Interviewer: The target is an HTH cro/C1-type domain-containing protein from Eubacteriales, possibly a single domain of it, and the binder is a nanobody.

Target sequence: MPKEQIVCRRLKGLMAENDITVQNLSKKMGISEELLEQKINGGCDWLFVETMFIVKEFGFSEVKEVFPELY

Starting design: QVQLQESGGGLVQAGGSLRLSCAASGRTSSIDSMGWFRQAPGKEREFVATINLEFDYTYYTDSVKGRFTISRDNAKNTVYLQMNSLKPDDTAVYYCAAETEGRLRPSSEEDYAYWGQGTQVTVSS

Backbone model:
């Protein structure tokens, strides 16, 4: 069974609330905007280190707080 | 470079419990997650559970949630699958597998590089 395409809606909301763009975030993460957009919209898989980086950037401590859709 | 050996399989009555173990040896520092798959007679092998060894994040297939628990030995390269409230539908060969890429949800066979030989679990009614 192919992997489900999961959109990271909570992350999108946090980015909008804090005026953080895909450009800003991808630059901090060291990946392209295109790749980050694909991951946010379910087009490719996340790595643990990528999700933990983002979680800490928004001041949280657990993946579920920013990525509840992936659980 | 990584070898996996399962143990703990056997015959148990419905409602019973079993604990499977999987010992990893070789280049174990390359392992990011370890998981369990199972294959019932006449069916394709299916994902059961995984644990990330650094972050202790766990993920389970829906049919085992609340009944199975994956865990690991702090000091050793061993993972466990505690199987409670067993049902005849849980009858299968259970395989241990190791994942080396650091994926968040390594729930597909293709995500895992190393495999054990399997251990039989039989649940009688």
């Amino acid at each position: 069974m192919p992997k489900e395409q999961i959109v990271c809606r909570r992350l999108k909301g946090l980015m909008a609330e804090n005026d953080i763009t895909v450009q800003n975030l991808s630059k901090k993460m060291g990946i392209s905007e295109e790749l980050l957009e694909q991951k946010i919209n379910g087009g490719c898989d996340w790595l643990f280190v990528e999700t933990m980086f983002i979680v800490k950037e928004f001041g949280f401590s657990e993946v579920k707080e920013v990525f509840p859709e992936l659980y | 470079q990584v070898q996996l050996q399962e143990s703990g399989g056997g015959l148990v009555q419905a409602g019973g419990s079993l604990r499977l173990s999987c010992a990893a040896s070789g280049r174990t520092s390359s392992i990011d997650s370890m998981g369990w798959f199972r294959q019932a007679p006449g069916k394709e092998r299916e994902f059961v559970a995984t644990i990330n060894l650094e972050f202790d994040y766990t993920y389970y297939t829906d049919s085992v949630k609340g009944r199975f628990t994956i865990s690991r030995d702090n000091a050793k390269n061993t993972v466990y699958l505690q199987m409670n409230s067993l049902k005849p539908d849980d009858t299968a060969v259970y395989y241990c597998a190791a994942e080396t890429e650091g994926r968040l949800r390594p729930s597909s066979e293709e995500d895992y590089a190393y495999w054990g030989q399997g251990t039989q679990v039989t649940v009688s009614s």

How does this design sit on the target?

Designer: It gathers around the target's F48. With residues numbered sequentially along each chain, the binder's CDR2 residues N52, F55 and Y57 all rest against that ring. In CDR3, G102 and L104 make backbone hydrogen bonds to target F48 and W46, while L104 and R105 lean on target L70. Binder R103 forms a salt bridge with target D45, and binder D111 with target K3. All structures and binding effects here are predictions from evaluating modelled interfaces, not measurements.

Interviewer: What happens with G102W and R103K together?

Designer: That candidate is predicted to bind worse. Binder G102 bonds to the backbone of target F48, and R103 pairs with D45, but the edited binder has no reliable placement. Lysine keeps the charge, so tryptophan's bulk is my suspect, though neither edit is tested alone.

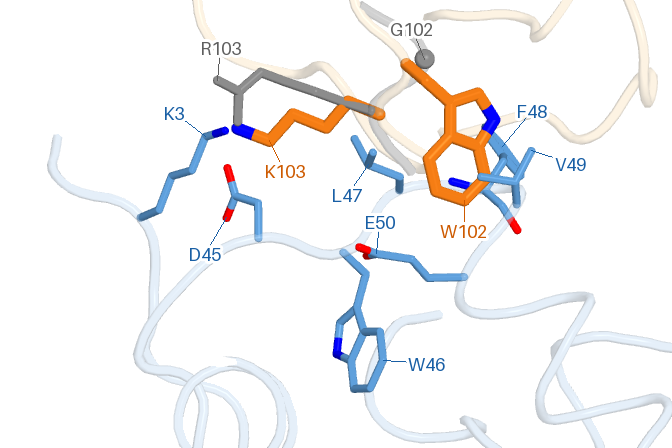
G102W and R103K are laid onto the earlier pose near target K3, D45 and F48, with old side chains gray, new ones orange and target residues blue. Only one of the repeated predictions is pictured each time, with dashes for its possible hydrogen bonds; the text goes by what most predictions agree on, which may be fewer bonds.

Interviewer: And N52V, in CDR2?

Designer: It is expected to hurt. Asparagine lies against target F48, and with valine the model cannot settle on a pose. A greasy side chain might seem suited to an aromatic neighbour, but this position may need polarity or an unbranched shape.

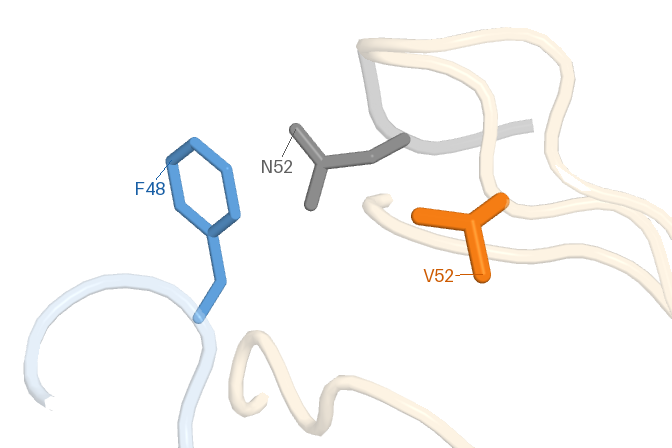
N52V is shown beside target F48.

Interviewer: What about N52I with L104D?

Designer: The predicted effect is negative, with no dependable pose. Isoleucine puts another branched hydrophobe by target F48. Aspartate brings a charge to where binder L104 nestles among target W46, F48 and L70, which is probably costly. Either edit could be responsible.

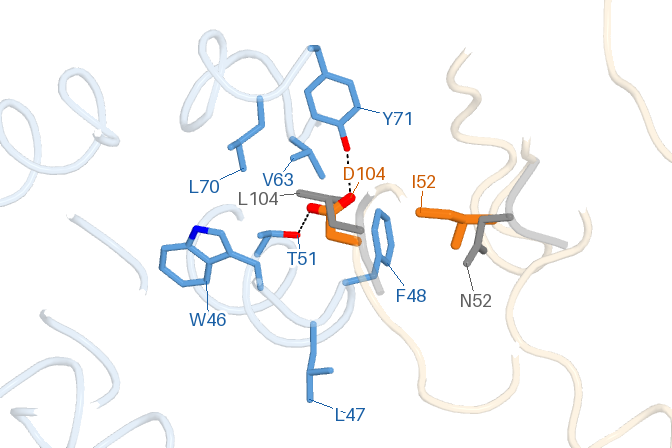
L104D and N52I are shown with target W46, F48, L70 and their neighbours.

Interviewer: How does Y57M fare?

Designer: This candidate is less likely to bind, by the model. Binder Y57 touches target F48 and Y71, whereas methionine leaves the placement uncertain. I infer that a flat, rigid ring suits those aromatic partners better than a flexible chain.

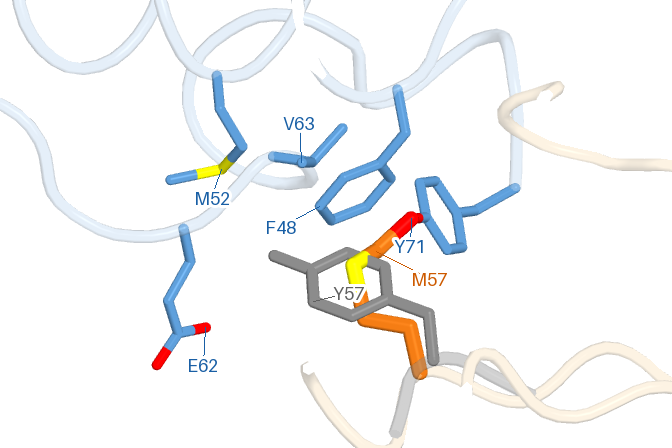
Y57M is shown with target F48, M52 and Y71.

Interviewer: Suppose we combine G102R and S108P.

Designer: The pair is predicted to bind more weakly, and no convincing complex emerges. Binder S108 only grazes target K3, while G102 holds the backbone of F48. Arginine could crowd that bond, or proline could distort CDR3.

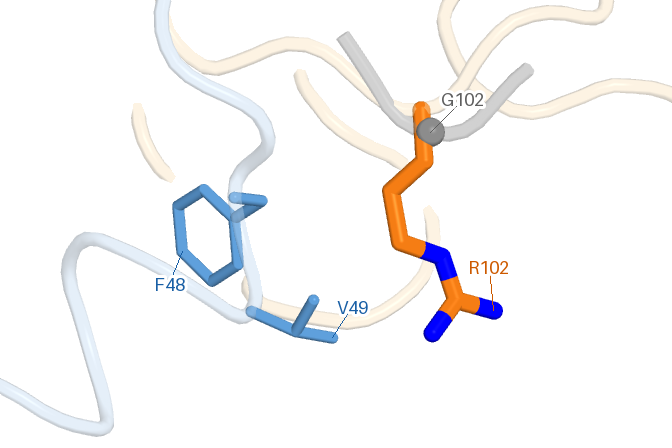
G102R is shown near target F48 and V49.

Interviewer: And G102D with S108I?

Designer: These edits are expected to hurt. The model cannot place the binder with confidence. Aspartate adds a charge beside target F48, and isoleucine replaces the serine skimming K3. Suspicion falls on losing glycine, without isolating it.

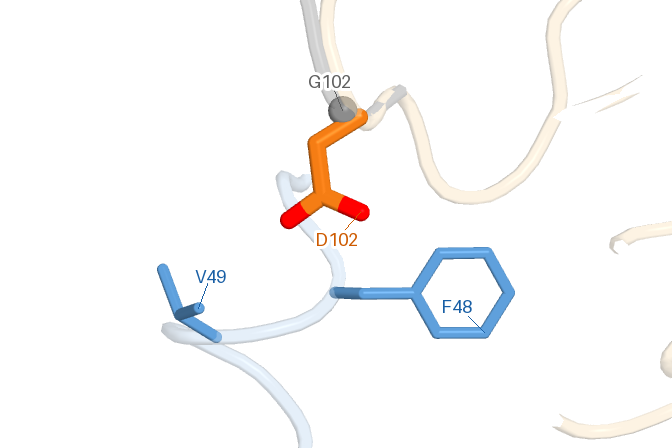
G102D is shown near target F48 and V49.

Interviewer: What do L104V and S108L do?

Designer: This candidate is predicted to bind better and becomes the best design so far. Valine keeps leucine's backbone bond to target W46 and its contacts with W46, F48 and L70, and adds L47. Binder L108 brushes target M1 instead of K3, and R105 gains contact with target I6. The shorter valine may seat the loop more snugly, though the credit belongs to the pair.

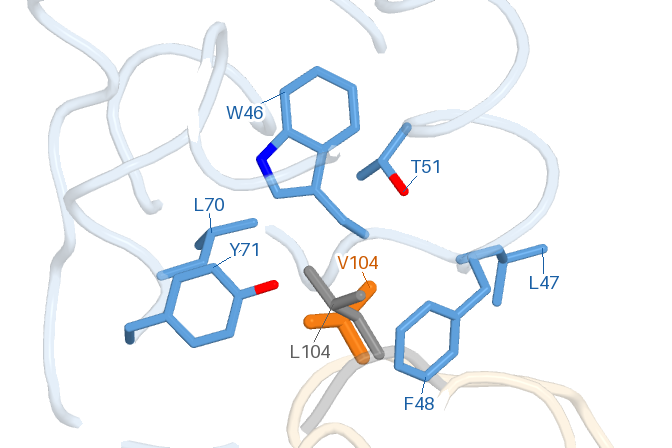
L104V is shown among target W46, L47, F48 and L70.

Interviewer: Building on that, what about S107T and D111E?

Designer: The predicted effect is positive, so both carry forward. Binder S107 has no steady contact, while threonine lightly touches target K3. In the best design so far, D111 lacks its original salt bridge to K3, and E111 restores it, plausibly through longer reach. Both acids sit near the like-charged target D45.

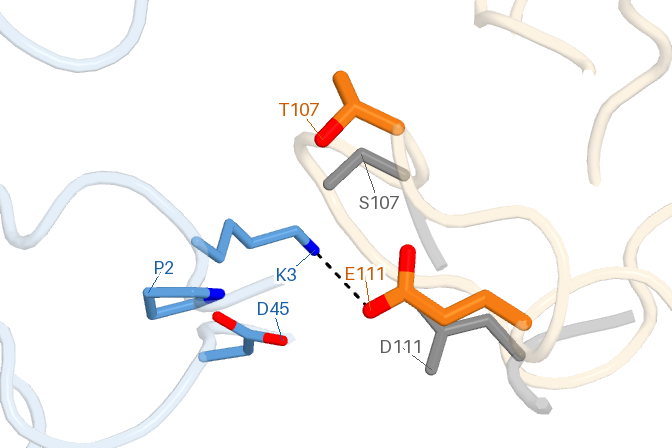
D111E and S107T are shown with target P2, K3 and D45.

Interviewer: What does G102N do alone?

Designer: It is predicted to bind worse. Asparagine keeps the backbone bond to target F48 and even adds contact with that residue, so the contacts don't explain the loss. Perhaps the loop needs a backbone shape that glycine adopts most easily, which would fit the other replacements here.

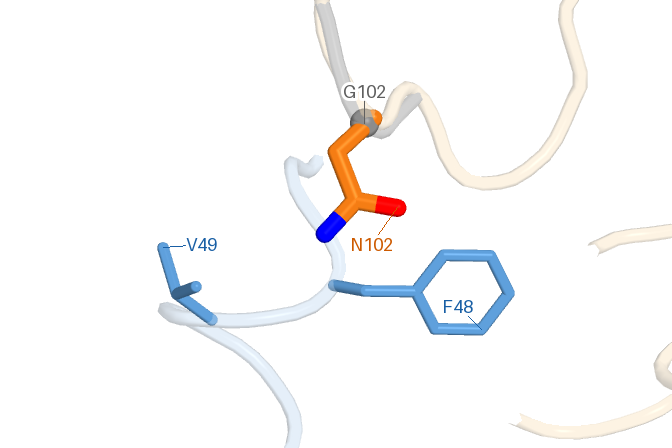
G102N is shown beside target F48 and V49.

Interviewer: How about R103N with R105Y?

Designer: That candidate is far less likely to bind, by the model, and has no trustworthy pose. Binder R103 gives up its salt bridge to target D45. R105 has more to lose: in the best design so far it bonds through its backbone to K3, pairs with E4 and lies against I6 and L70. Tyrosine cannot supply that charge, though the blame is shared.

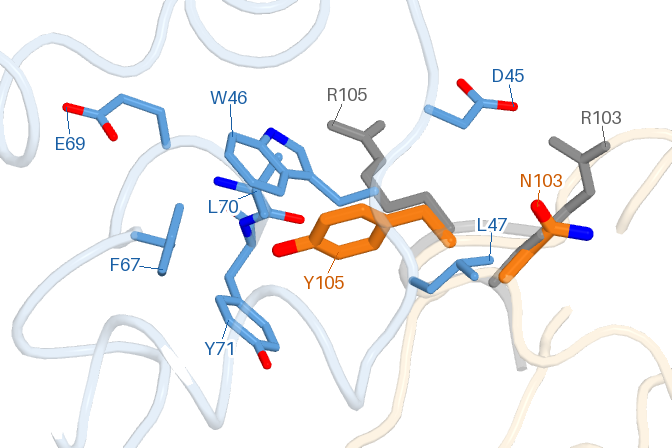
R105Y and R103N are laid onto the earlier pose near target D45, W46 and L70.

Interviewer: And V104Y with P106G?

Designer: Together they are expected to hurt. Tyrosine keeps valine's hydrophobic partners, reaches target T51 and V63, and hydrogen-bonds to T51, but the backbone bond to W46 disappears. The large ring may push the loop out of register. Glycine grazes target K3 as proline does, yet could also loosen the loop.

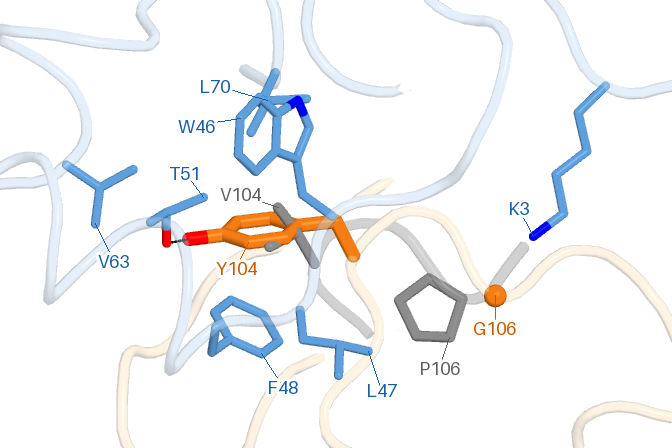
V104Y and P106G are shown with target K3, W46, T51 and V63.

Interviewer: What if R103N comes with L108E?

Designer: The candidate is predicted to bind more weakly. Asparagine loses the salt bridge to target D45 and only skims W46, L47 and F48. Glutamate rests against target K3 as leucine does, with no salt bridge despite their opposite charges. Binder Y57 gains contact with target K64, apparently too little to compensate.

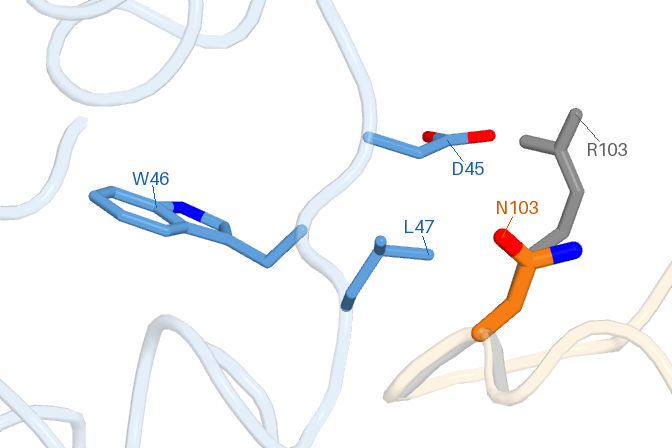
R103N is shown with target D45, W46 and L47.

Interviewer: What comes of T107E and L108Y?

Designer: The predicted effect is strongly negative. Binder T107 brushes target K3 and L108 lies against it, but after the edits no clear pose remains. Larger side chains may fit poorly by the target's N-terminus, although I cannot separate their effects.

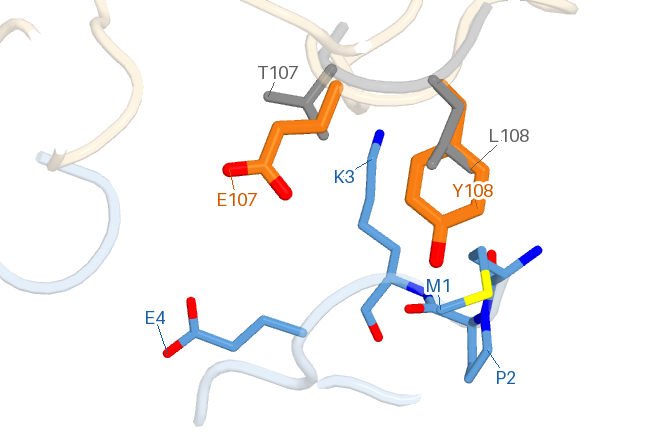
L108Y and T107E are laid onto the earlier pose beside target M1, P2, K3 and E4.

Interviewer: And N52S with P106S?

Designer: This candidate is more likely to bind, by the model, and becomes the best design so far. S52 still touches target F48, and S106 still grazes K3. The differences appear elsewhere in CDR2: binder D56 makes a backbone hydrogen bond to target Y71, and Y59 settles against it, although D56 also nears the like-charged E62. A small polar residue at 52 may let CDR2 sit closer, but P106S could contribute too.

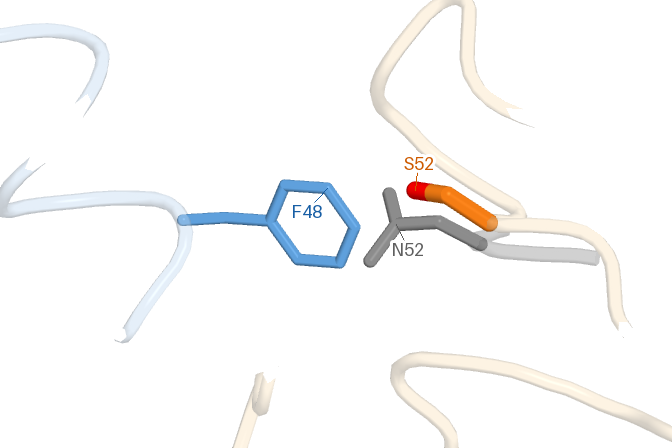
N52S is shown beside target F48.

Interviewer: What about S33M, in CDR1, with G102M?

Designer: They are expected to hurt badly, and the model finds no stable placement. Binder S33 just reaches target F48, and G102 bonds to its backbone. Long methionines at both positions probably overcrowd that residue.

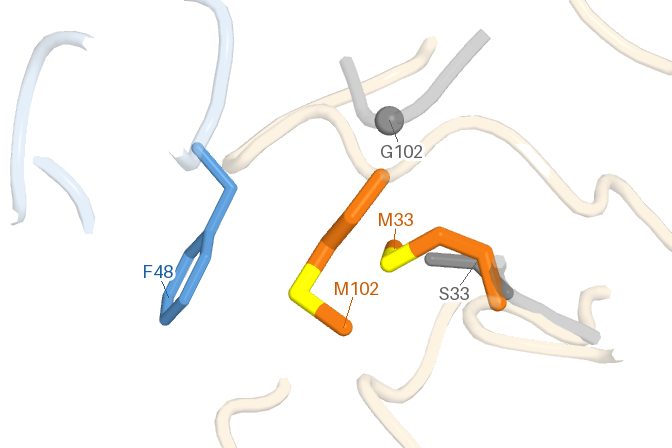
G102M and S33M are shown around target F48.

Interviewer: What happens with V104L and E111D, which restore starting residues?

Designer: The candidate is predicted to bind far worse. Leucine keeps the backbone bond to target W46 but trades L47 for T51. Aspartate keeps the salt bridge to K3 here, while binder Y59 loses target Y71 and D56 moves away from E62. Such modest shifts don't fully explain the size of the drop, but it agrees with the earlier gains involving valine and glutamate.

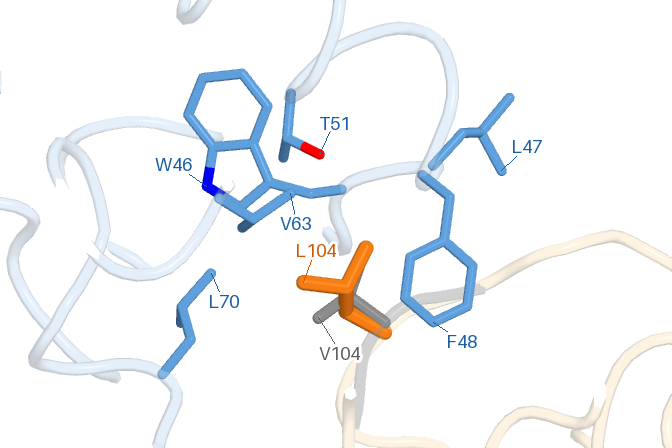
V104L is shown among target W46, L47, F48, T51 and L70.

Interviewer: And R103I by itself?

Designer: It is predicted to bind more tightly, so it carries forward. Arginine forms a salt bridge with target D45 but also sits near the positive K3. Isoleucine stays against D45 with neither charge interaction, suggesting that the bridge is not worth the repulsion. Asparagine also removes the charge, but loses D45 in its one modelled pose and never comes alone.

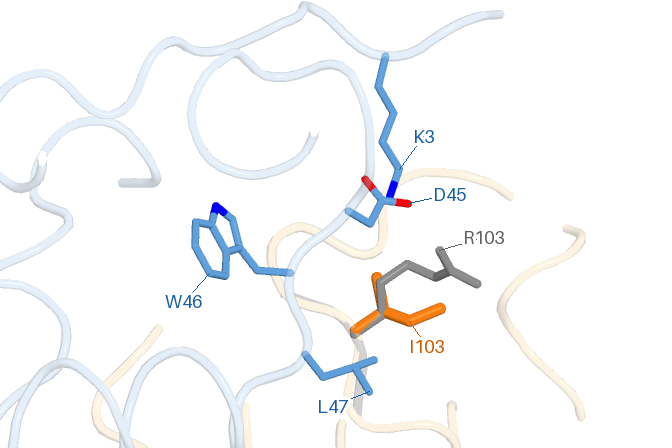
R103I is shown with target K3, D45, W46 and L47.

Interviewer: What does R105I do?

Designer: Its predicted effect is strongly negative. Binder R105 hydrogen-bonds with target K3 and the backbone of E4, and lies along I6 and L70. With isoleucine, the pose becomes unreliable. This position seems to need both arginine's long stem and its polar tip, which would also fit the candidate containing R105Y.

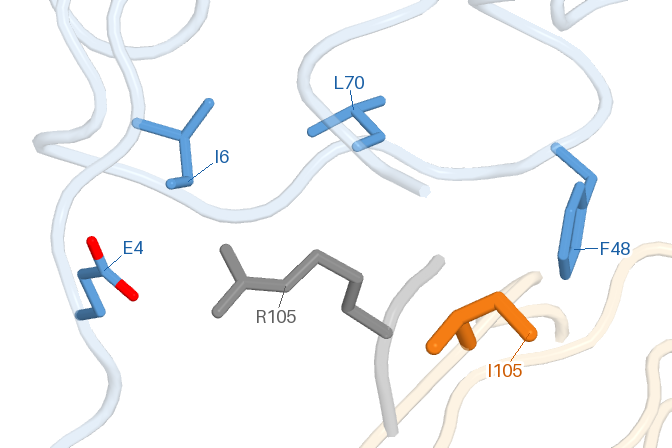
R105I is laid onto the earlier pose near target E4, I6 and L70.

Interviewer: Which design comes out best overall?

Designer: The one carrying N52S, R103I, L104V, P106S, S107T, S108L and D111E. It is predicted to bind far better than the start, with a confidently modelled interface.

Final design: QVQLQESGGGLVQAGGSLRLSCAASGRTSSIDSMGWFRQAPGKEREFVATISLEFDYTYYTDSVKGRFTISRDNAKNTVYLQMNSLKPDDTAVYYCAAETEGIVRSTLEEEYAYWGQGTQVTVSS

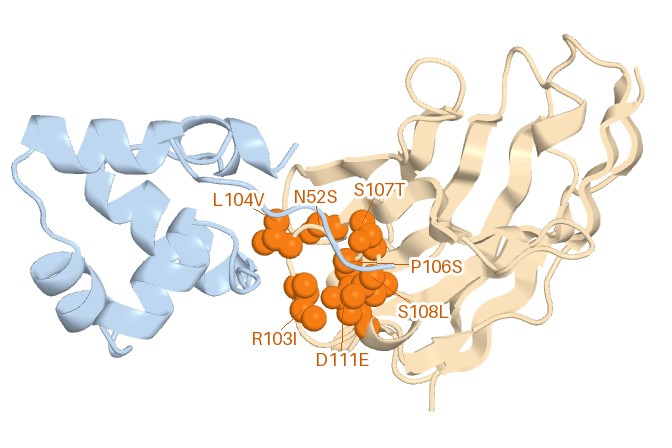
The final complex shows the target in pale blue and the binder in pale orange, with side chains that differ from the start as orange spheres.

Interviewer: So what does this target want from a binder?

Designer: The predictions favor a close fit around target F48 and its hydrophobic neighbours. In CDR2, that means a small polar residue at 52 and aromatic rings at 55, 57 and 59, covering target F48, M52, L70 and Y71. In CDR3, they favor glycine at 102 and a compact valine at 104, preserving the backbone bonds to F48 and W46. Isoleucine suits 103, arginine at 105 links the target's N-terminal stretch to L70, and L108 and E111 engage K3.

They disfavor any tested replacement of G102 or R105, branched hydrophobes at 52, and losing the ring at 57. Charge or extra bulk at 104 also looks unfavorable, though that evidence comes from paired edits. Added contacts alone are a poor guide, since the predictions favor side chains that fit while leaving the backbone bonds intact.